# Designing a nanobody against an HPr domain-containing protein

Target, an HPr domain-containing protein from Solirubrobacterales: MSNDVPMMCSLSAGDLRVRLAEMADLGRTALQTTRIEPLQAQLRFAAGAGVRDRVDAIVVAEAQCCSFLEMRATAEPDTVVLTIDARAGAEVVLAGLVDAFRGEPPTS

Starting nanobody, numbered sequentially: QVQLVESGGGLVQPGGRLRLSCAASGFTDSILVMQWYRQSPGTERELVAAIRMREPGTDYGDSVKGRFTISRDNAKTTVYLEMNSLKPEDTATYYCSAMTYTAEYWGRGTQVTVSS

Here is the predicted structure of the unmutated complex.
């Protein structure tokens, strides 16, 4: 059972907006580089107070909601590396998730 | 061009039934959740129902639980709202929304009026 999964991948639009805002904020404040291929992405975040914990929370929440993605966080001396693997057919979903971290605001 | 088009609204008597449809087209991002909201003049929008598009899961507003059912047809990228046992308080404009990882999209709405 995943703790707080409804908040991160909730069916409520308000909760989803909070999740998207968290990804965008984390990206704006800490994201250094992205490398994206059709079925894999690596995002590297500057290590800092709370950054690892925020990345970990996203990994846990998305793992419960998105069975077509596998996410994992690893630490390096000055960075937190988020690796995302997507199943075949989820290329567009992966690209969208990476864009959420890039701090690009959604357009209406 | 991204579009969400609602249909199926109309005038119905109390106790009646309606079925709303929302067709999504032109999306280049994967839609994660589709939702129905409703709004009466002078009120805030209220969640009616939500459905996950890529995995199981639905949710409903308290006032419609047991009376409304949301469903989807992924081949047509369409969601439906089956509304039963309609009451005058269900009168509202019903809006479809779709959420991707990058944006929230809204339709123009369809009017439902429950009146004698």
């Amino acid at each position: 059972m995943s703790n707080d999964v409804p908040m991160m991948c909730s069916l409520s639009a308000g909760d989803l907006r909070v999740r998207l805002a968290e990804m965008a904020d984390l990206g704006r404040t800490a994201l250094q580089t992205t490398r994206i291929e059709p079925l894999q992405a690596q995002l590297r975040f500057a290590a800092g107070a709370g950054v690892r914990d925020r990345v970990d929370a996203i990994v846990v929440a998305e793992a419960q909601c998105c069975s077509f993605l596998e996410m994992r966080a690893t630490a390096e001396p000055d960075t937190v590396v988020l690796t995302i693997d997507a199943r075949a057919g989820a290329e567009v979903v992966l690209a969208g998730l990476v864009d959420a971290f890039r701090g690009e605001p959604p357009t209406s | 061009q991204v579009q969400l088009v609602e249909s199926g609204g109309g005038l119905v008597q109390p106790g009646g039934r309606l079925r709303l449809s929302c067709a999504a087209s032109g999306f280049t991002d994967s839609i994660l959740v589709m939702q129905w909201y409703r709004q009466s003049p002078g009120t805030e929008r209220e969640l009616v129902a939500a459905i996950r598009m890529r995995e199981p899961g639905t949710d409903y507003g308290d006032s419609v639980k047991g009376r409304f059912t949301i469903s989807r047809d992924n081949a047509k990228t369409t969601v439906y709202l089956e509304m039963n046992s309609l009451k005058p308080e269900d009168t509202a404009t019903y809006y479809c929304s779709a959420m991707t990882y990058t944006a929230e999209y809204w339709g123009r709405g369809t009017q439902v009026t429950v009146s004698s």

All structures and binding outcomes here are computed predictions, not measurements.

## CDR3 and the surrounding contacts

Problem: What does S30->A + A103->L + Y105->K do to the starting nanobody?

Solution: The predicted effect is positive, and all three substitutions are kept. Binder position 30 still rests against target V93, position 103 moves from target P106 to S108, and position 105 grazes S108 instead of T107. Binder Y101 loses target V93. No substitution can be credited alone.

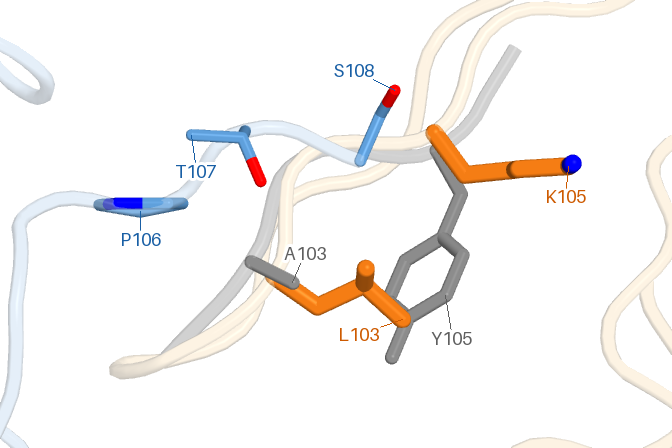
A103->L + Y105->K near target P106, T107 and S108, with old side chains gray, new ones orange and target residues blue. Each close-up shows one of several predicted models, with close polar atoms joined by dashes; the description keeps to bonds found in a majority of the models.

Problem: How does L103->M compare?

Solution: The predicted effect is neutral, so leucine stays. Methionine trades packing against target S108 for a glancing touch on P106, while binder R52 gains a hydrogen bond to the target's C9 backbone.

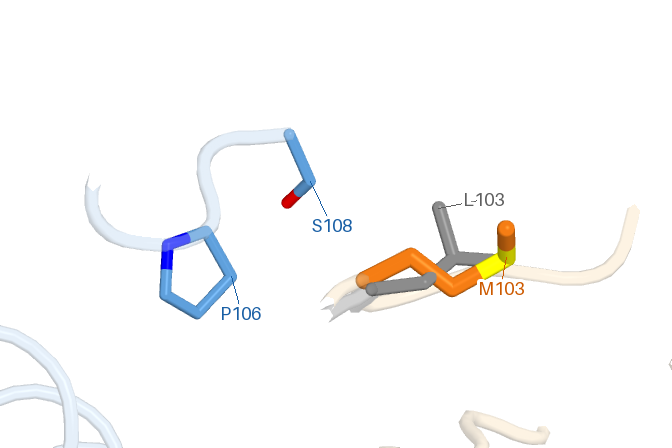
L103->M beside target P106 and S108.

Problem: What follows from T58->Q + T102->S + E104->Q?

Solution: A large predicted loss, with no reliable pose. Previously, binder T58 grazes target L11, T102 meets target D99, and E104 forms a salt bridge with target R17. Neutralizing that bridge is a plausible cause, but it is not tested alone.

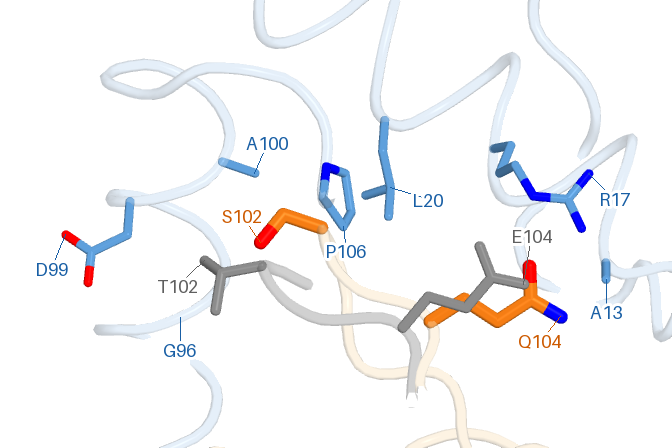
T102->S + E104->Q overlaid on the earlier pose, near target R17 and D99.

Problem: What does M99->F do in CDR3?

Solution: It brings a large predicted gain and becomes the best design so far. Phenylalanine keeps methionine's contacts with target A13, L16 and R17 and adds L20, suggesting that the ring covers this largely nonpolar helix face better. Binder Y101 also gains target M23, although binder D29 comes near the like-charged target D99.

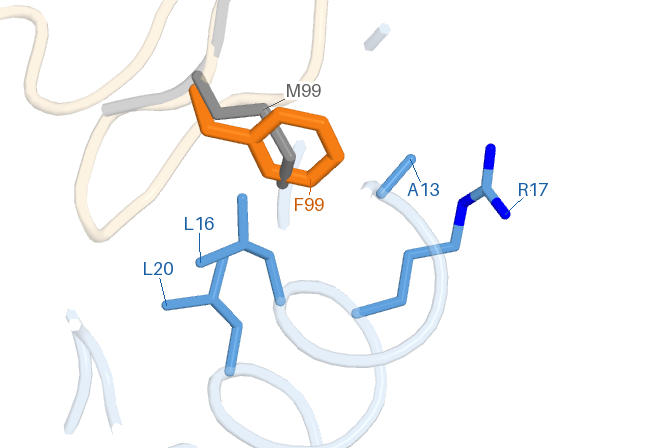
M99->F against target A13, L16, R17 and L20.

## CDR2 and the target loop around S67

Problem: How does R54->H fare?

Solution: The predicted effect is negative, and arginine stays. Arginine lies against target V93, whereas histidine meets F68 instead. The longer side chain may be better able to reach the helix carrying V93.

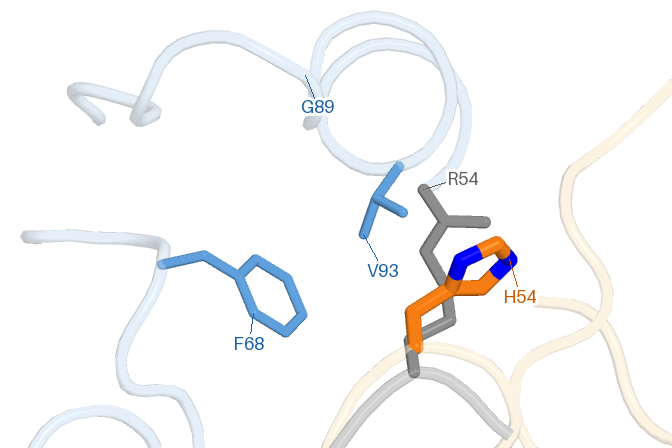
R54->H near target F68, G89 and V93.

Problem: What happens when E55->D shortens the neighboring acid?

Solution: The variant shows a predicted loss. Both acids touch target F68 and hydrogen-bond to S67, but aspartate loses the additional bond to the S67 backbone. With charge unchanged, glutamate's extra reach probably matters.

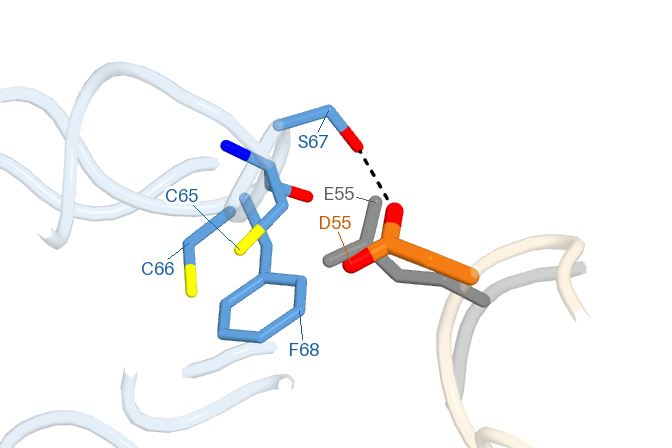
E55->D beside target C65, C66, S67 and F68.

## CDR3 between the target's helices and tail

Problem: What is the effect of T100->M?

Solution: The predicted effect is strongly negative, and the variant cannot be placed with confidence. Threonine only brushes target L20, so direct contacts do not explain the result. It may help shape the binder's loop.

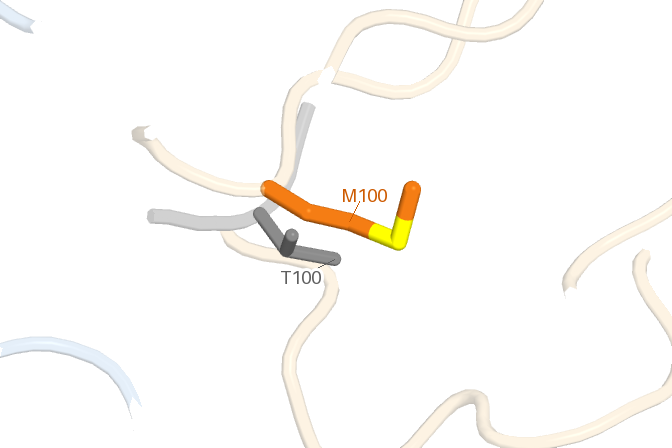
T100->M overlaid on the earlier pose, with no target residue close enough to show.

Problem: What does a ring do at position 103, through L103->Y?

Solution: It gives a predicted loss, so leucine remains. In the best design so far, leucine rests on target T107, while tyrosine shifts to P106. That exchange alone does not explain the loss.

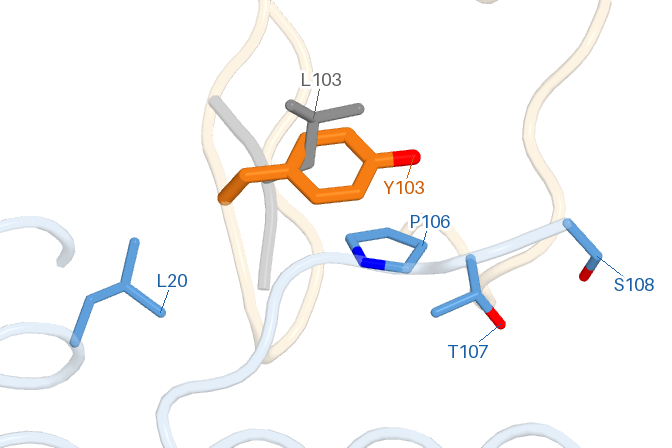
L103->Y near target L20, P106, T107 and S108.

Problem: How does Q35->M + Y101->P + E104->R turn out?

Solution: The predicted loss is large, and no dependable pose emerges. Beforehand, binder Q35 hydrogen-bonds to the target's L11 backbone, Y101 bonds to target E62 amid nonpolar contacts, and E104 pairs with target R17. The substitutions remove the amide and the aromatic ring and reverse the charge, any of which could contribute.

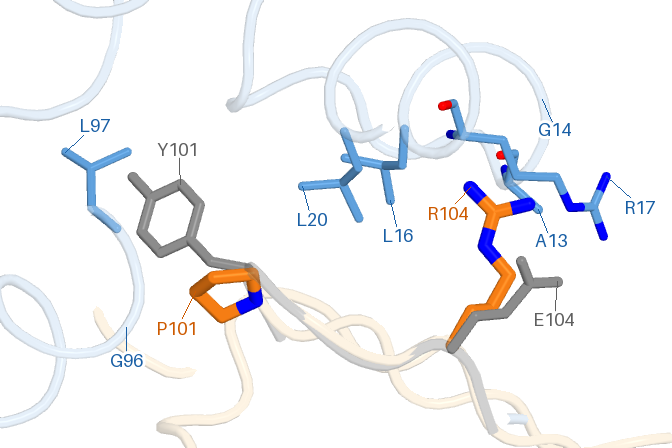
Y101->P + E104->R superimposed on the earlier pose, near target R17, L20, G96 and L97.

## The surface around target L11 and L16

Problem: What comes of exchanging positive side chains with R52->K?

Solution: A predicted gain, and lysine is carried forward. Arginine touches target C9 and L11 and bonds to the C9 backbone. Lysine keeps L11 but contacts C65 and bonds to its backbone, which may anchor CDR2 better to that target loop. Binder E55 gains target C66 and binder Y101 gains A100, while binder D59 and E104 lose packing against target L11 and R17, respectively.

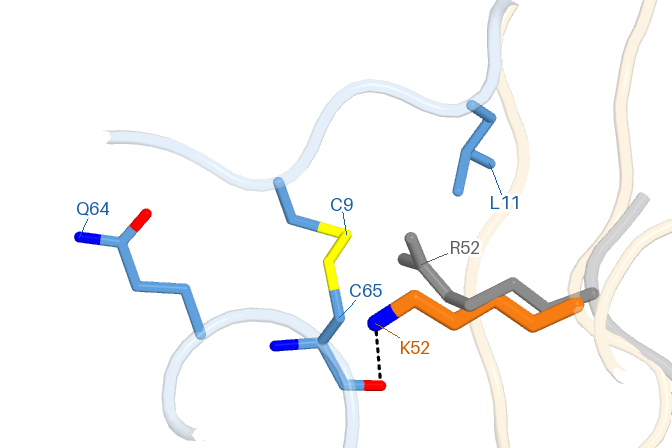
R52->K among target C9, L11, Q64 and C65.

Problem: What does V33->I + E55->G + F99->M do?

Solution: Its predicted effect is strongly negative. Isoleucine trades target L11 for A13, glycine gives up the hold on target C66, S67 and F68, and methionine exchanges target L20 for R17 and P106. Binder Y37 also loses its hydrogen bond to the target's A13 backbone. This variant cannot separate these effects.

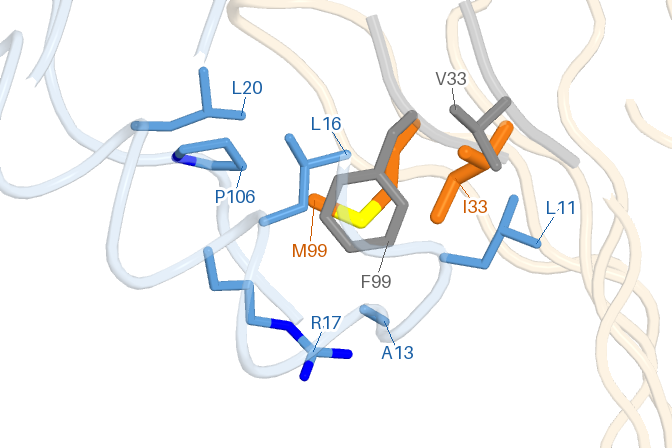
V33->I + F99->M near target L11, A13, L16 and L20.

Problem: And K52->R + E55->G + F99->M?

Solution: This brings a large predicted loss, without a trustworthy pose. Binder K52 and E55 normally hold the target loop from C65 to F68, and F99 covers target A13, L16 and L20. The variant probably weakens both patches together.

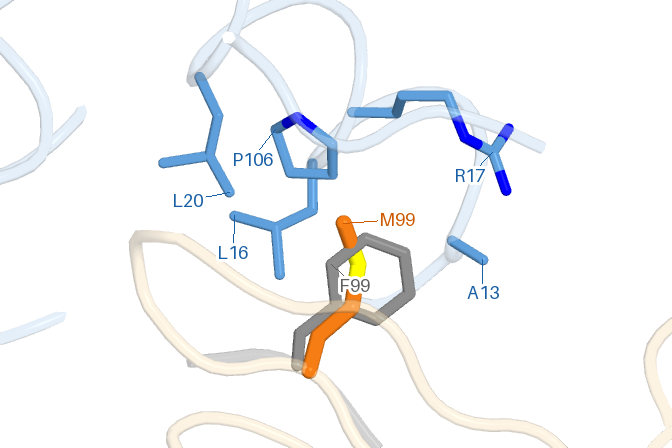
F99->M from this variant, near target A13, L16, R17 and L20.

Problem: What if E55 stays, in V33->I + K52->R + F99->M?

Solution: The predicted loss is again large. Binder position 33 loses target L11, position 52 moves its backbone hydrogen bond from target C65 to L11, and position 99 swaps target L20 for R17. Binder Q35 and Y37 also lose their bonds to the target backbone. Keeping E55 is not enough to offset the combination.

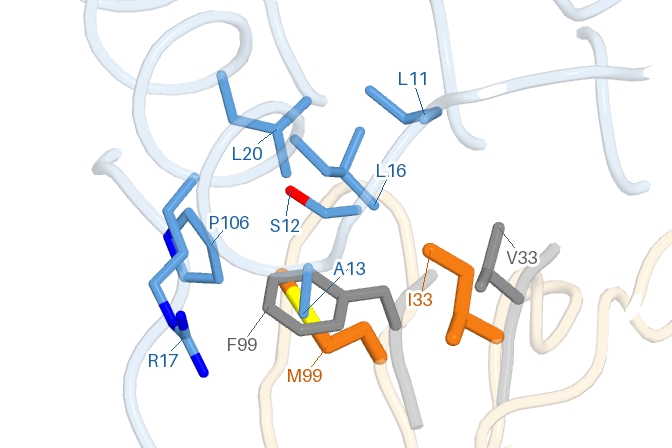
V33->I + F99->M beside target L11, L16, R17 and L20.

## CDR3 near target L20

Problem: How does T100->L compare with the best design so far?

Solution: It has a strongly negative predicted effect and leaves the pose uncertain. Threonine's faint contact with target L20 offers little explanation. Since methionine fares similarly, the loop may need threonine's small size, branching or hydroxyl.

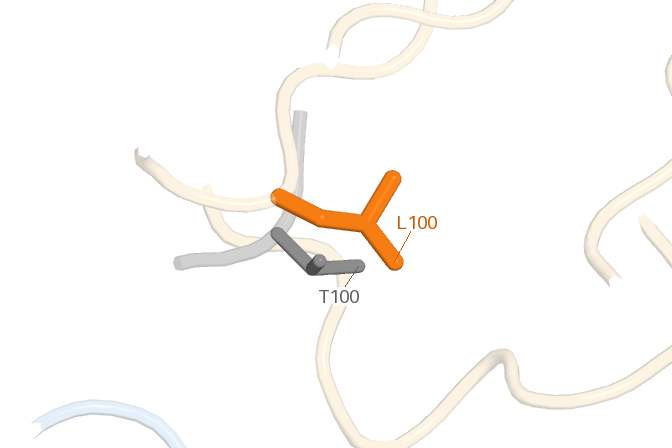
T100->L placed on the earlier pose, with no target residue near enough to draw.

Problem: What happens when Y101->F removes a hydroxyl?

Solution: A large predicted loss follows, with no reliable placement. Tyrosine sits among target L20, M23, V93, G96, L97 and A100 and hydrogen-bonds to E62. Phenylalanine retains the ring but cannot make that bond, which suggests that the hydroxyl is central to this anchor.

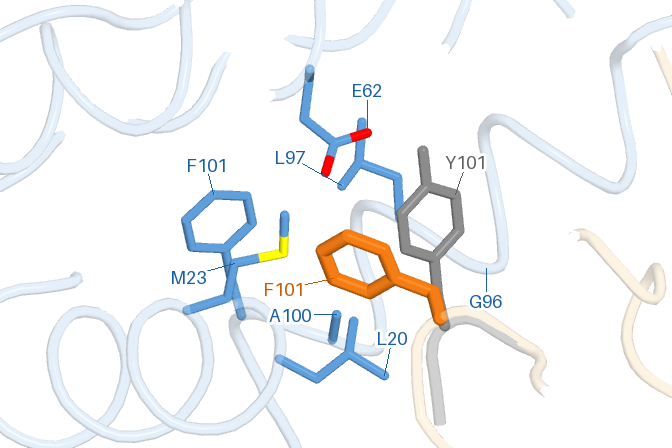
Binder Y101->F overlaid on the earlier pose, near target L20, M23, E62 and L97.

## Contacts across the three CDRs

Problem: What does G57->E do in CDR2?

Solution: The predicted effect is strongly negative. Glutamate packs against target L11, which glycine hardly reaches, and some packing appears elsewhere. However, binder K52 loses its bond to target C65, E55 loses target C66, and Y101 loses target A100. Replacing a flexible glycine may shift the loop away from more useful contacts.

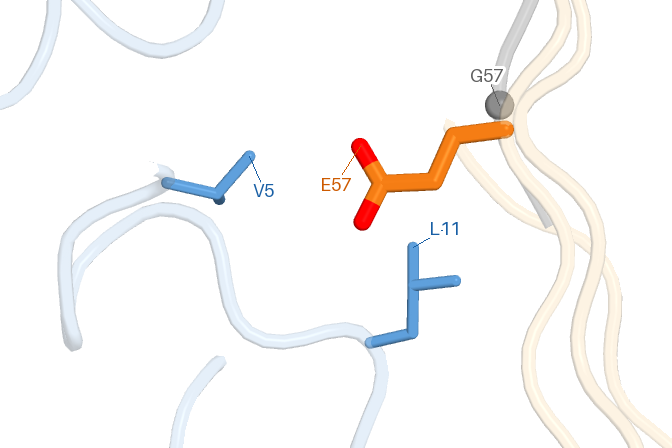
G57->E beside target V5 and L11.

Problem: What does F99->M do on its own?

Solution: It causes a large predicted loss. Methionine keeps target A13 and L16 but touches R17 instead of L20. Binder K52 also loses its bond to target C65, and E55 its packing against target C66 and F68, so the ring may help seat CDR2 as well. This substitution could explain much of the loss in the combinations containing it.

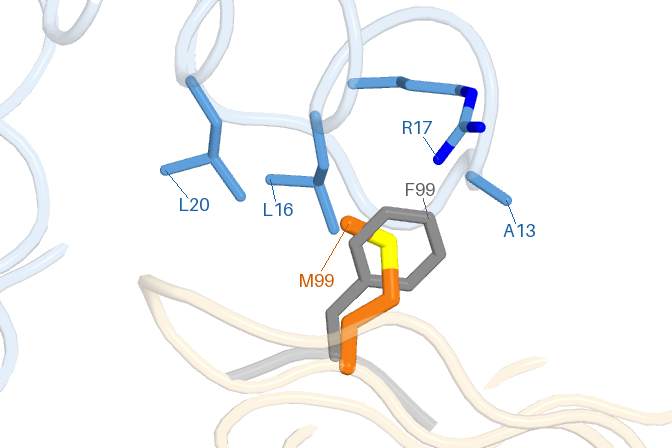
F99->M against target A13, L16, R17 and L20.

Problem: How does L32->R fare in CDR1?

Solution: The variant takes a large predicted loss and has no convincing pose. Leucine only skims target V93, so lost contact explains little. A long, charged side chain may disturb the binder's loop or suit this nonpolar spot poorly.

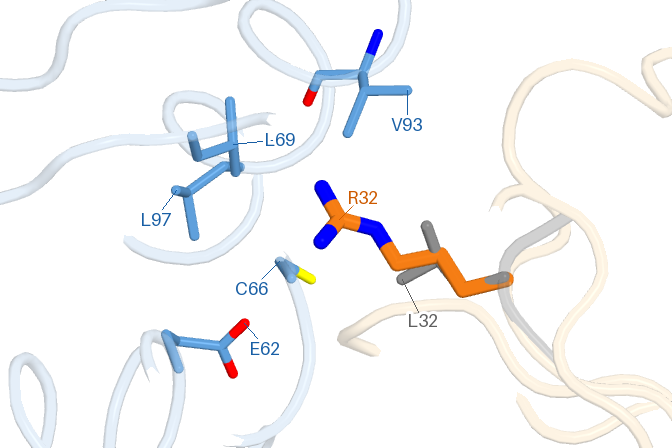
L32->R superimposed on the earlier pose, near target E62, L69, V93 and L97.

Problem: What is the result of Y101->R?

Solution: The predicted effect is strongly negative, and the complex cannot be modelled confidently. Arginine could in principle pair with target E62, but it probably cannot replace tyrosine's ring among nonpolar target residues such as L20, M23 and L97.

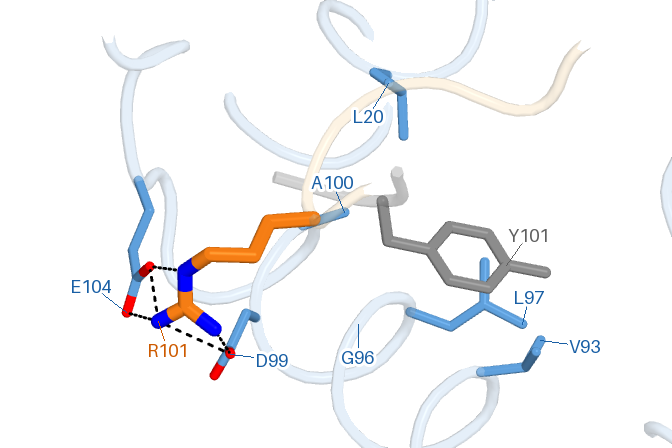
Y101->R near target L20, V93, G96, L97 and A100.

## The whole interface

The best design overall carries S30->A + R52->K + M99->F + A103->L + Y105->K. It shows a large predicted gain over the start, with a confidently modelled interface.

Final sequence: QVQLVESGGGLVQPGGRLRLSCAASGFTDAILVMQWYRQSPGTERELVAAIKMREPGTDYGDSVKGRFTISRDNAKTTVYLEMNSLKPEDTATYYCSAFTYTLEKWGRGTQVTVSS

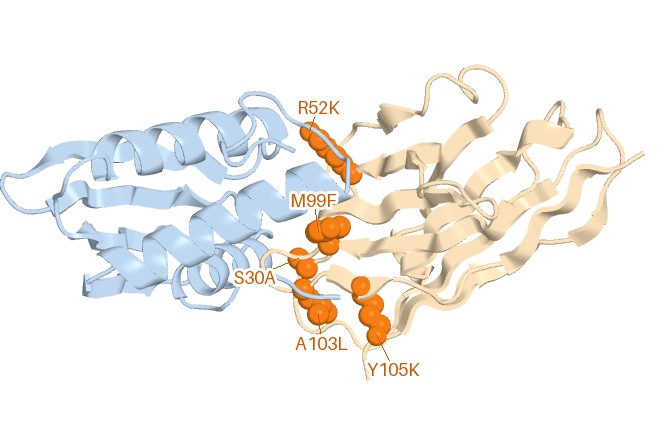
The final complex, with the target pale blue, the binder pale orange and side chains that differ from the start as orange spheres.

The predictions favor two aromatic anchors in the binder's CDR3: phenylalanine at 99 against target A13, L16 and L20, and tyrosine at 101, combining nonpolar packing with a hydrogen bond to target E62. In CDR2 they favor lysine at 52 and glutamate at 55, which reach the target backbone at C65 and S67, and arginine at 54 against target V93. Binder Q35 and Y37 bond to the target backbone and E104 pairs with target R17, though none is tested alone.

Binder position 103 accepts leucine or methionine better than tyrosine. The predictions argue against shortening E55, replacing either aromatic anchor, or putting larger side chains at binder L32, G57 and T100, which appear sensitive even though they scarcely touch the target.